Interviewer: The target is a Cupin type-2 domain-containing protein, with this sequence: MRAADAAPRTKPSNYPEPFASRMTGREKRALGDVFGLRNFGVNQTRLAPGAISALRHHHTKQDEFIYILQGHPTLLTDEGATALAPGMCAGFVAGSGNGHQLMNQTEDDVVYLEVGDRTPGDEGHYPDDDLQAVMRDGAWVFMHKDGTPYPSTKTP

The starting minibinder is: MSKYYEEAAKFLREKFTDEELEEFVKAIEKMGPQGFARETLKKYSAETARYLLIFAWDELLERKKR

Structure prediction before any mutation:
Amino acid sequence: MRAADAAPRTKPSNYPEPFASRMTGREKRALGDVFGLRNFGVNQTRLAPGAISALRHHHTKQDEFIYILQGHPTLLTDEGATALAPGMCAGFVAGSGNGHQLMNQTEDDVVYLEVGDRTPGDEGHYPDDDLQAVMRDGAWVFMHKDGTPYPSTKTP
Amino acid sequence: MSKYYEEAAKFLREKFTDEELEEFVKAIEKMGPQGFARETLKKYSAETARYLLIFAWDELLERKKR
Repeated sequence: MRAADAAPRTKPSNYPEPFASRMTGREKRALGDVFGLRNFGVNQTRLAPGAISALRHHHTKQDEFIYILQGHPTLLTDEGATALAPGMCAGFVAGSGNGHQLMNQTEDDVVYLEVGDRTPGDEGHYPDDDLQAVMRDGAWVFMHKDGTPYPSTKTP
Repeated sequence: MSKYYEEAAKFLREKFTDEELEEFVKAIEKMGPQGFARETLKKYSAETARYLLIFAWDELLERKKR
């Protein structure tokens, strides 16, 4: 199939407020799910001008990989800022603690391929925000860094 | 420092004083990288805002190592 023929996700973000409203201009196509892939996710993601890929984060158990298809996003990591271009890629090893995020500060769309594994028991940590996430029963549960839940998250 | 920092710093020093650049580093620390990127895009061209993000982020990280 052509990637553009996969319908975009209708829900723009699973983050609780106030973080969900910060994700405007991001559109994801869950290509892996179209084929029933279970052990890793594959998304083709588009960032409109000013959009971000995610809050800056790292995972405890799940590896991530990105490949730039179109545009010139900026990659922020704990090692610095990197200007990316089509054909460039990056990988983020689970457990490294390396907070990472893409930003589109250009006037053109950014398009990238995103691969993430689905290792159970993963946690998401967000260095810049009062937020953490724990994977429970196949769903992310979001909470404050002190462990108290956000009002819109489900408790397992 | 990232290899893109040197390019950013060269570009920005033609437009801003050292004092102004210091204020950008304080700003990214206070508001975080997304807030900083949003505010600079309101005031400057996309090119300038991108260089400001690269410069200010790398400067902030370097200071945290001290």

Designer: The structures and binding effects here may be plausible, but all are computed rather than measured.

Interviewer: The first mutant carries Q34→R and W57→F. Binder Q34 hydrogen-bonds to target R22 and touches I52, while binder W57 lies against target R56, L76, G80 and A81 and hydrogen-bonds to the T77 backbone. Is the pair harmful or helpful?

Designer: Very harmful, the predictions suggest, so the starting design remains the parent sequence. Arginine loses the hydrogen bonds and puts a positive charge beside target R22. Phenylalanine covers much the same patch as tryptophan but has no ring NH to donate to target T77. Either change could explain the loss.

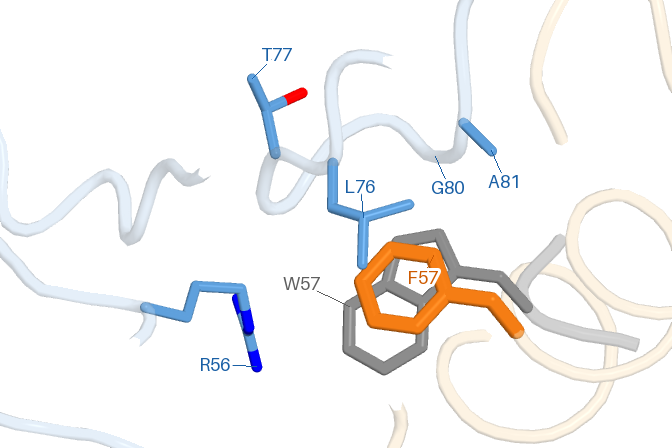
W57→F is shown with target R56, L76, T77, G80 and A81, the old side chain in gray, the new in orange and target residues in blue. Each close-up shows one of several predicted models, with close polar atoms joined by dashes; only those that persist from model to model count as bonds in the text.

Interviewer: Binder Y4 rests on target T82 and A83, and binder L41 on target Q105. Should I prioritize Y4→R with L41→A?

Designer: No particular reason; predicted binding is about the same, and the parent sequence stays. Arginine only grazes target A81 and A83, alanine makes no lasting contact, and binder R50 loses its hydrogen bond to target T74. Neither original side chain seems essential.

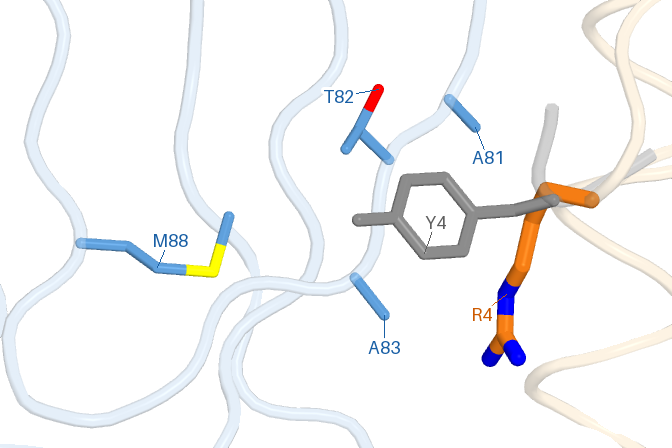
Y4→R is shown with target A81, T82, A83 and M88.

Interviewer: Binder P33 sits against target L76, M103 and D128, and its neighbor Q34 bonds to target R22. Assess whether P33→I with Q34→F damages binding.

Designer: It does; modelled binding suffers. Isoleucine keeps target L76 and M103 but loses D128. Phenylalanine still touches target R22 and I52 but forms no hydrogen bonds there, so nonpolar contact may be a poor substitute at this spot.

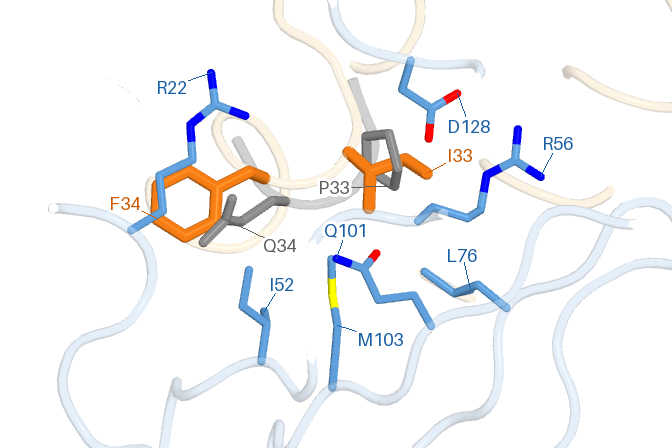
P33→I and Q34→F are shown with target R22, I52, L76, M103 and D128.

Interviewer: Binder L41 touches target Q105, and binder L53, on helix 4, meets target T74, L76 and Q105. Classify L41→I with L53→A as affinity-enhancing, affinity-reducing or neutral.

Designer: Strongly affinity-reducing in the prediction, with no reliable bound arrangement. Since position 41 tolerates alanine in an earlier mutant, the likelier cause is L53→A, which removes hydrophobic bulk from the interface.

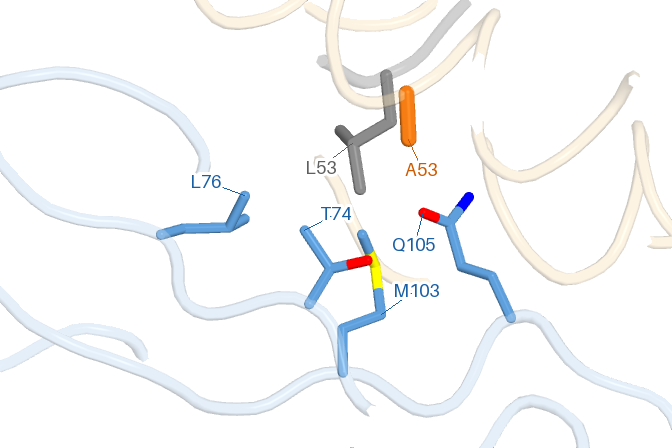
L53→A is shown with target T74, L76, M103 and Q105.

Interviewer: Binder E59 and K64, also on helix 4, have no consistent contact with the target. Do E59→L and K64→R make this a weaker binder?

Designer: No, a stronger one by prediction, and both enter the parent sequence. Leucine still has no lasting partner, and arginine sits near the like charge of target R56. The contacts don't explain the gain.

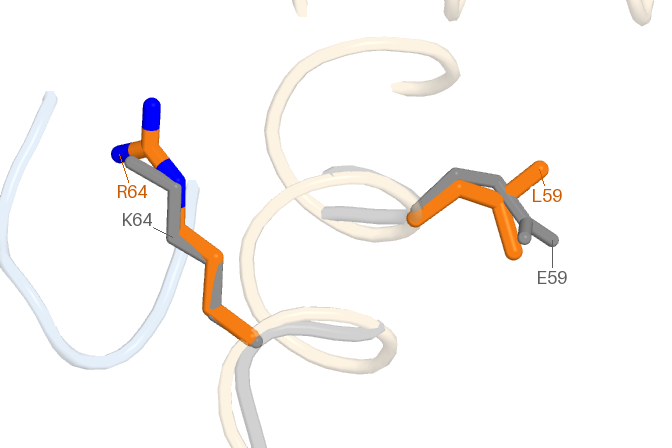
K64→R and E59→L are shown, with no target residue near enough to draw.

Interviewer: Binder R50 now hydrogen-bonds to target T74 and the H72 and P73 backbones, and leans on H72 and Q105. Binder L61 touches target D78. Is R50→N with L61→V harmful or helpful?

Designer: Helpful, according to the predictions, so both join the parent sequence. Asparagine keeps the bond to target T74 and the contact with Q105, while valine touches target D78 and E79. Binder A46 also gains target T106, and binder L53 gains target M103, though some other contacts go. The shorter side chains may let helix 4 settle better.

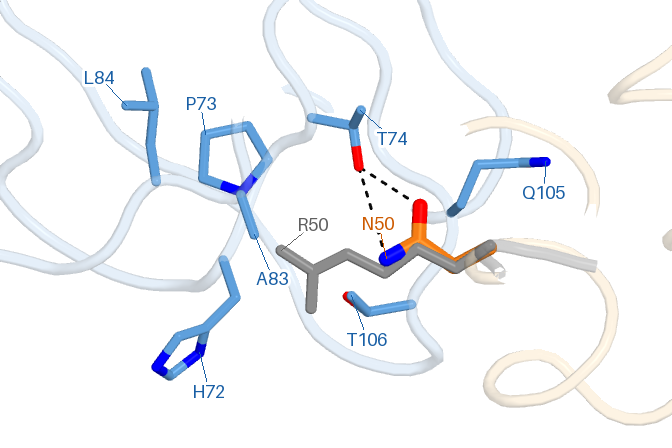
R50→N is shown with target H72, P73, T74, Q105 and T106.

Interviewer: Binder P33 now rests on target L76 and D128, and binder A37 just brushes target M103 and Q105. Should I prioritize P33→M with A37→S?

Designer: No, deprioritize it; expected binding falls sharply. Methionine reaches target R56, L76 and M103, and serine hydrogen-bonds to target Q105. Other hydrogen bonds appear too, but binder Q34 loses one to target R22. Replacing the rigid proline may unsettle its neighbor, although serine could share the blame.

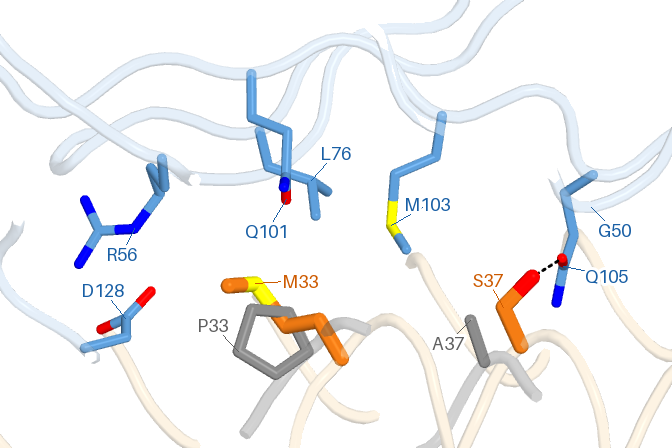
P33→M and A37→S are shown with target R56, L76, M103, Q105 and D128.

Interviewer: Binder A46 touches target T106, while binder P33 has those contacts with target L76 and D128. Assess whether P33→Y with A46→T damages binding.

Designer: It does; computed binding suffers badly, and the binder's placement is too uncertain to read contacts from. A tyrosine ring may be too bulky for the proline's site, but its effect can't be separated from the threonine's.

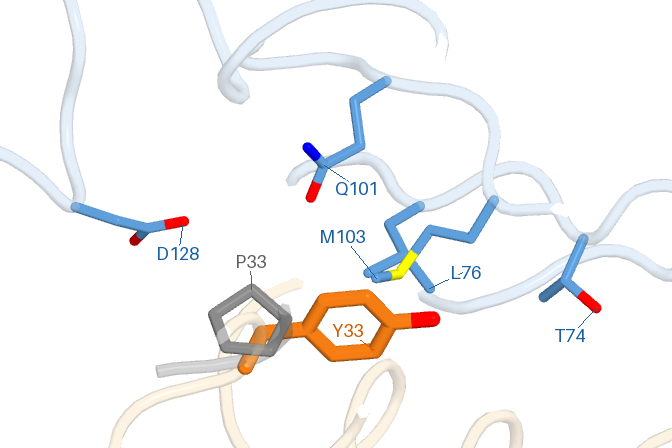
P33→Y is laid onto the earlier design's pose, with target T74, L76, Q101, M103 and D128.

Interviewer: Binder A49 grazes target Q105, and binder W57 spans target R56, L76, G80 and A81 while bonding to the T77 backbone. How would you classify A49→S with W57→L?

Designer: Predicted to be strongly affinity-reducing, with no trustworthy model of the complex. Leucine offers neither tryptophan's broad face nor its hydrogen bond donor. Both mutants lacking binder W57 fare very poorly, which points to that residue, though each has a second replacement.

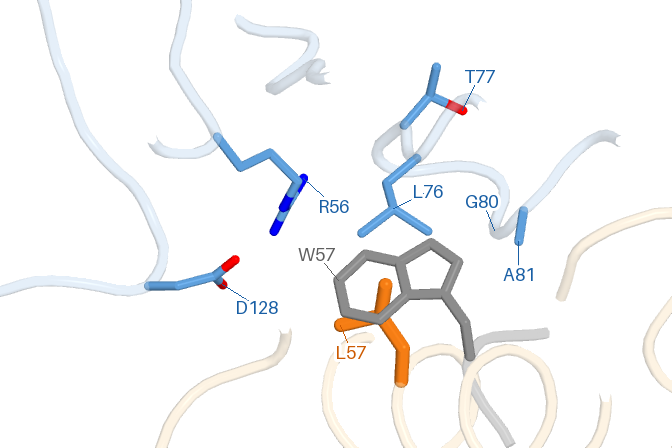
W57→L is shown with target R56, L76, T77, G80 and A81.

Interviewer: Binder V61 lies against target D78 and E79, and binder P33 against target L76 and D128. Do P33→S and V61→K weaken the binder?

Designer: Yes, it is predicted to be much weaker. Serine hydrogen-bonds to target Q101 and touches M103, giving up the proline's contacts. Lysine forms a salt bridge with target D78 but also approaches the positive R56. That repulsion, the missing proline or both may outweigh the new bonds.

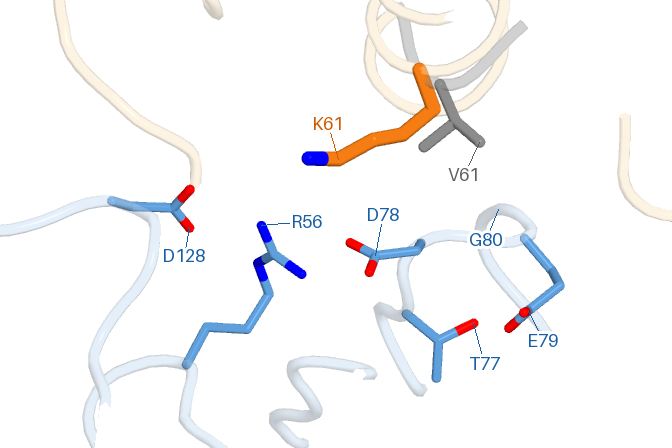
V61→K is shown with target R56, D78 and E79.

Interviewer: Binder Y4 covers target T82 and A83, and binder D58 hydrogen-bonds to the backbone of target A81. Is Y4→Q with D58→E harmful or helpful?

Designer: Very harmful, going by the prediction. Yet glutamine touches target T82 and bonds to the A83 backbone, while glutamate keeps the bond to target A81 and touches G80. Nothing in these contacts accounts for so large a drop.

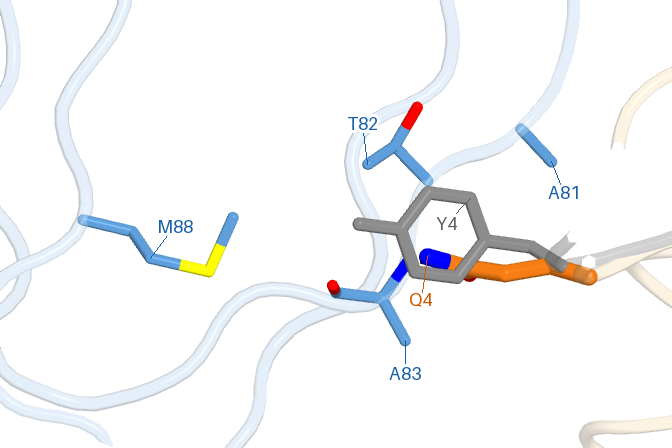
Y4→Q is shown with target A81, T82, A83 and M88.

Interviewer: Binder Q34 bonds to the side chain and backbone of target R22 and touches I52 and M103, while binder P33 meets target L76 and D128. Should I prioritize P33→G with Q34→R?

Designer: No, deprioritize it; predicted binding falls steeply, and no dependable binding geometry emerges. Glycine may loosen helix 3, and arginine would again bring a positive charge toward target R22.

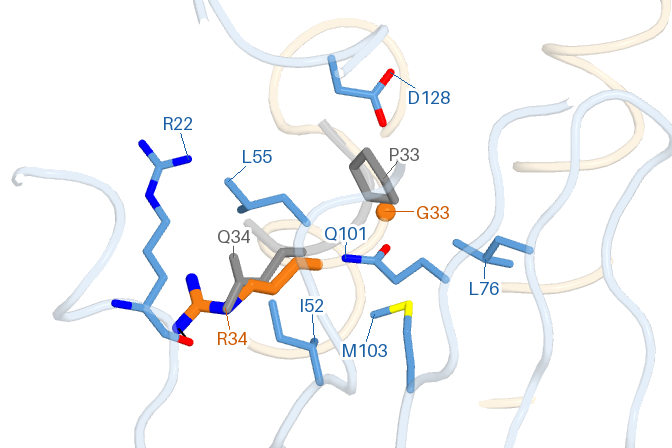
Q34→R and P33→G are shown with target R22, I52, L76, M103 and D128.

Interviewer: Binder N50 bonds to target T74 and touches Q105, and binder D58 bonds to the target A81 backbone. Assess whether N50→T with D58→E damages binding.

Designer: It does; modelled binding suffers. Threonine only skims target T74 and Q105, and glutamate touches target G80, this time without bonding to A81. The lost hydrogen bonds may contribute. Both mutants with D58→E lose ground, with or without that bond, hinting that the shorter aspartate fits better.

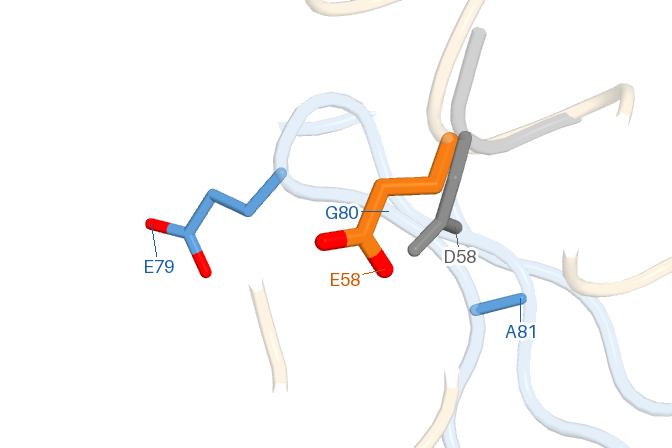
D58→E is shown with target E79, G80 and A81.

Interviewer: Binder Q34 hydrogen-bonds to target R22, and binder A46 rests on target T106. How would you classify Q34→P with A46→I?

Designer: Strongly affinity-reducing, as computed, and the binder can't be placed with confidence. Proline cannot make glutamine's hydrogen bonds and may distort helix 3, while the branched isoleucine may crowd the target loop around T106.

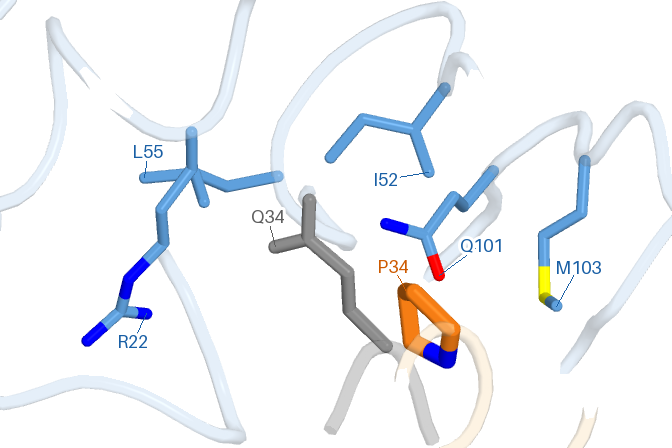
Q34→P is shown with target R22, I52, L55, Q101 and M103.

Interviewer: Binder A37 lightly touches target M103 and Q105, and binder A46 contacts only target T106. Do A37→G and A46→N make this a weaker binder?

Designer: No, it is predicted to be stronger, and both go into the parent sequence. The glycine backbone hydrogen-bonds to target Q105. Asparagine bonds to the backbones of target Q105 and T106 and nestles against both and E107. Its amide seems well matched to this loop, and losing alanine's methyl may help target Q105 reach helix 3, but neither replacement can take sole credit.

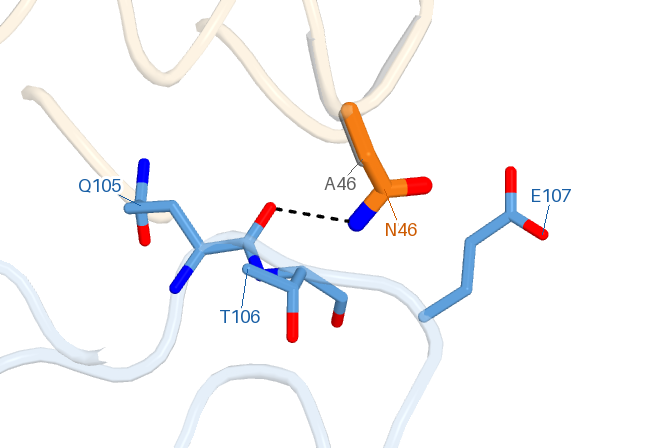
A46→N is shown with target Q105, T106 and E107.

Interviewer: With binder G37 and N46 making those bonds to the target loop, is G37→A with N46→Q harmful or helpful?

Designer: Very harmful, the predictions indicate. Alanine touches target Q105 without bonding to it. Glutamine touches target T106 but shifts its hydrogen bonding to the E107 backbone, and binder N50 loses its bond to target T74. The extra carbon at either position may put this network out of register.

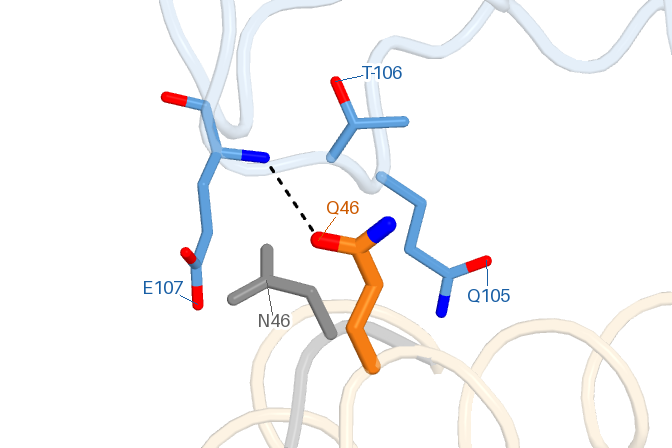
N46→Q is shown with target Q105, T106 and E107.

Interviewer: Which design comes out best overall?

Designer: The one carrying A37→G, A46→N, R50→N, E59→L, L61→V and K64→R. It is predicted to bind far better than the start, with a confidently modelled interface. Its sequence is: MSKYYEEAAKFLREKFTDEELEEFVKAIEKMGPQGFGRETLKKYSNETANYLLIFAWDLLVERRKR

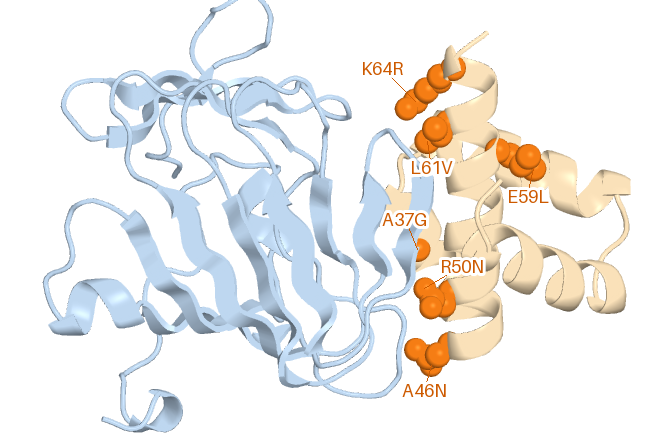
The whole final complex is shown with the target pale blue, the binder pale orange and side chains that differ from the start as orange spheres.

Interviewer: What does this target want from a binder?

Designer: Replacements come in pairs here, so preferences at single positions are inferences. The predictions favor a hydrophobic center on helix 4, with binder L53 and W57 over target L76 and the tryptophan bonding to the target T77 backbone. Around it they favor short polar side chains: binder N46 for the backbone of target Q105 and T106, binder N50 for target T74, and binder D58 for the target A81 backbone. Compact binder V61 sits beside target D78 and E79.

On helix 3 they favor binder P33 against target L76 and D128, binder Q34 bonding to target R22, and binder G37 offering its backbone to target Q105. Binder position 41 looks more forgiving, position 4 gives mixed evidence, and the joint benefit of binder L59 and R64 is unexplained.

They disfavor replacing binder P33 or Q34, shrinking L53 or W57, and lengthening N46 or D58. Positive charge at binder position 34 or 61 also fares poorly, even where it brings a salt bridge.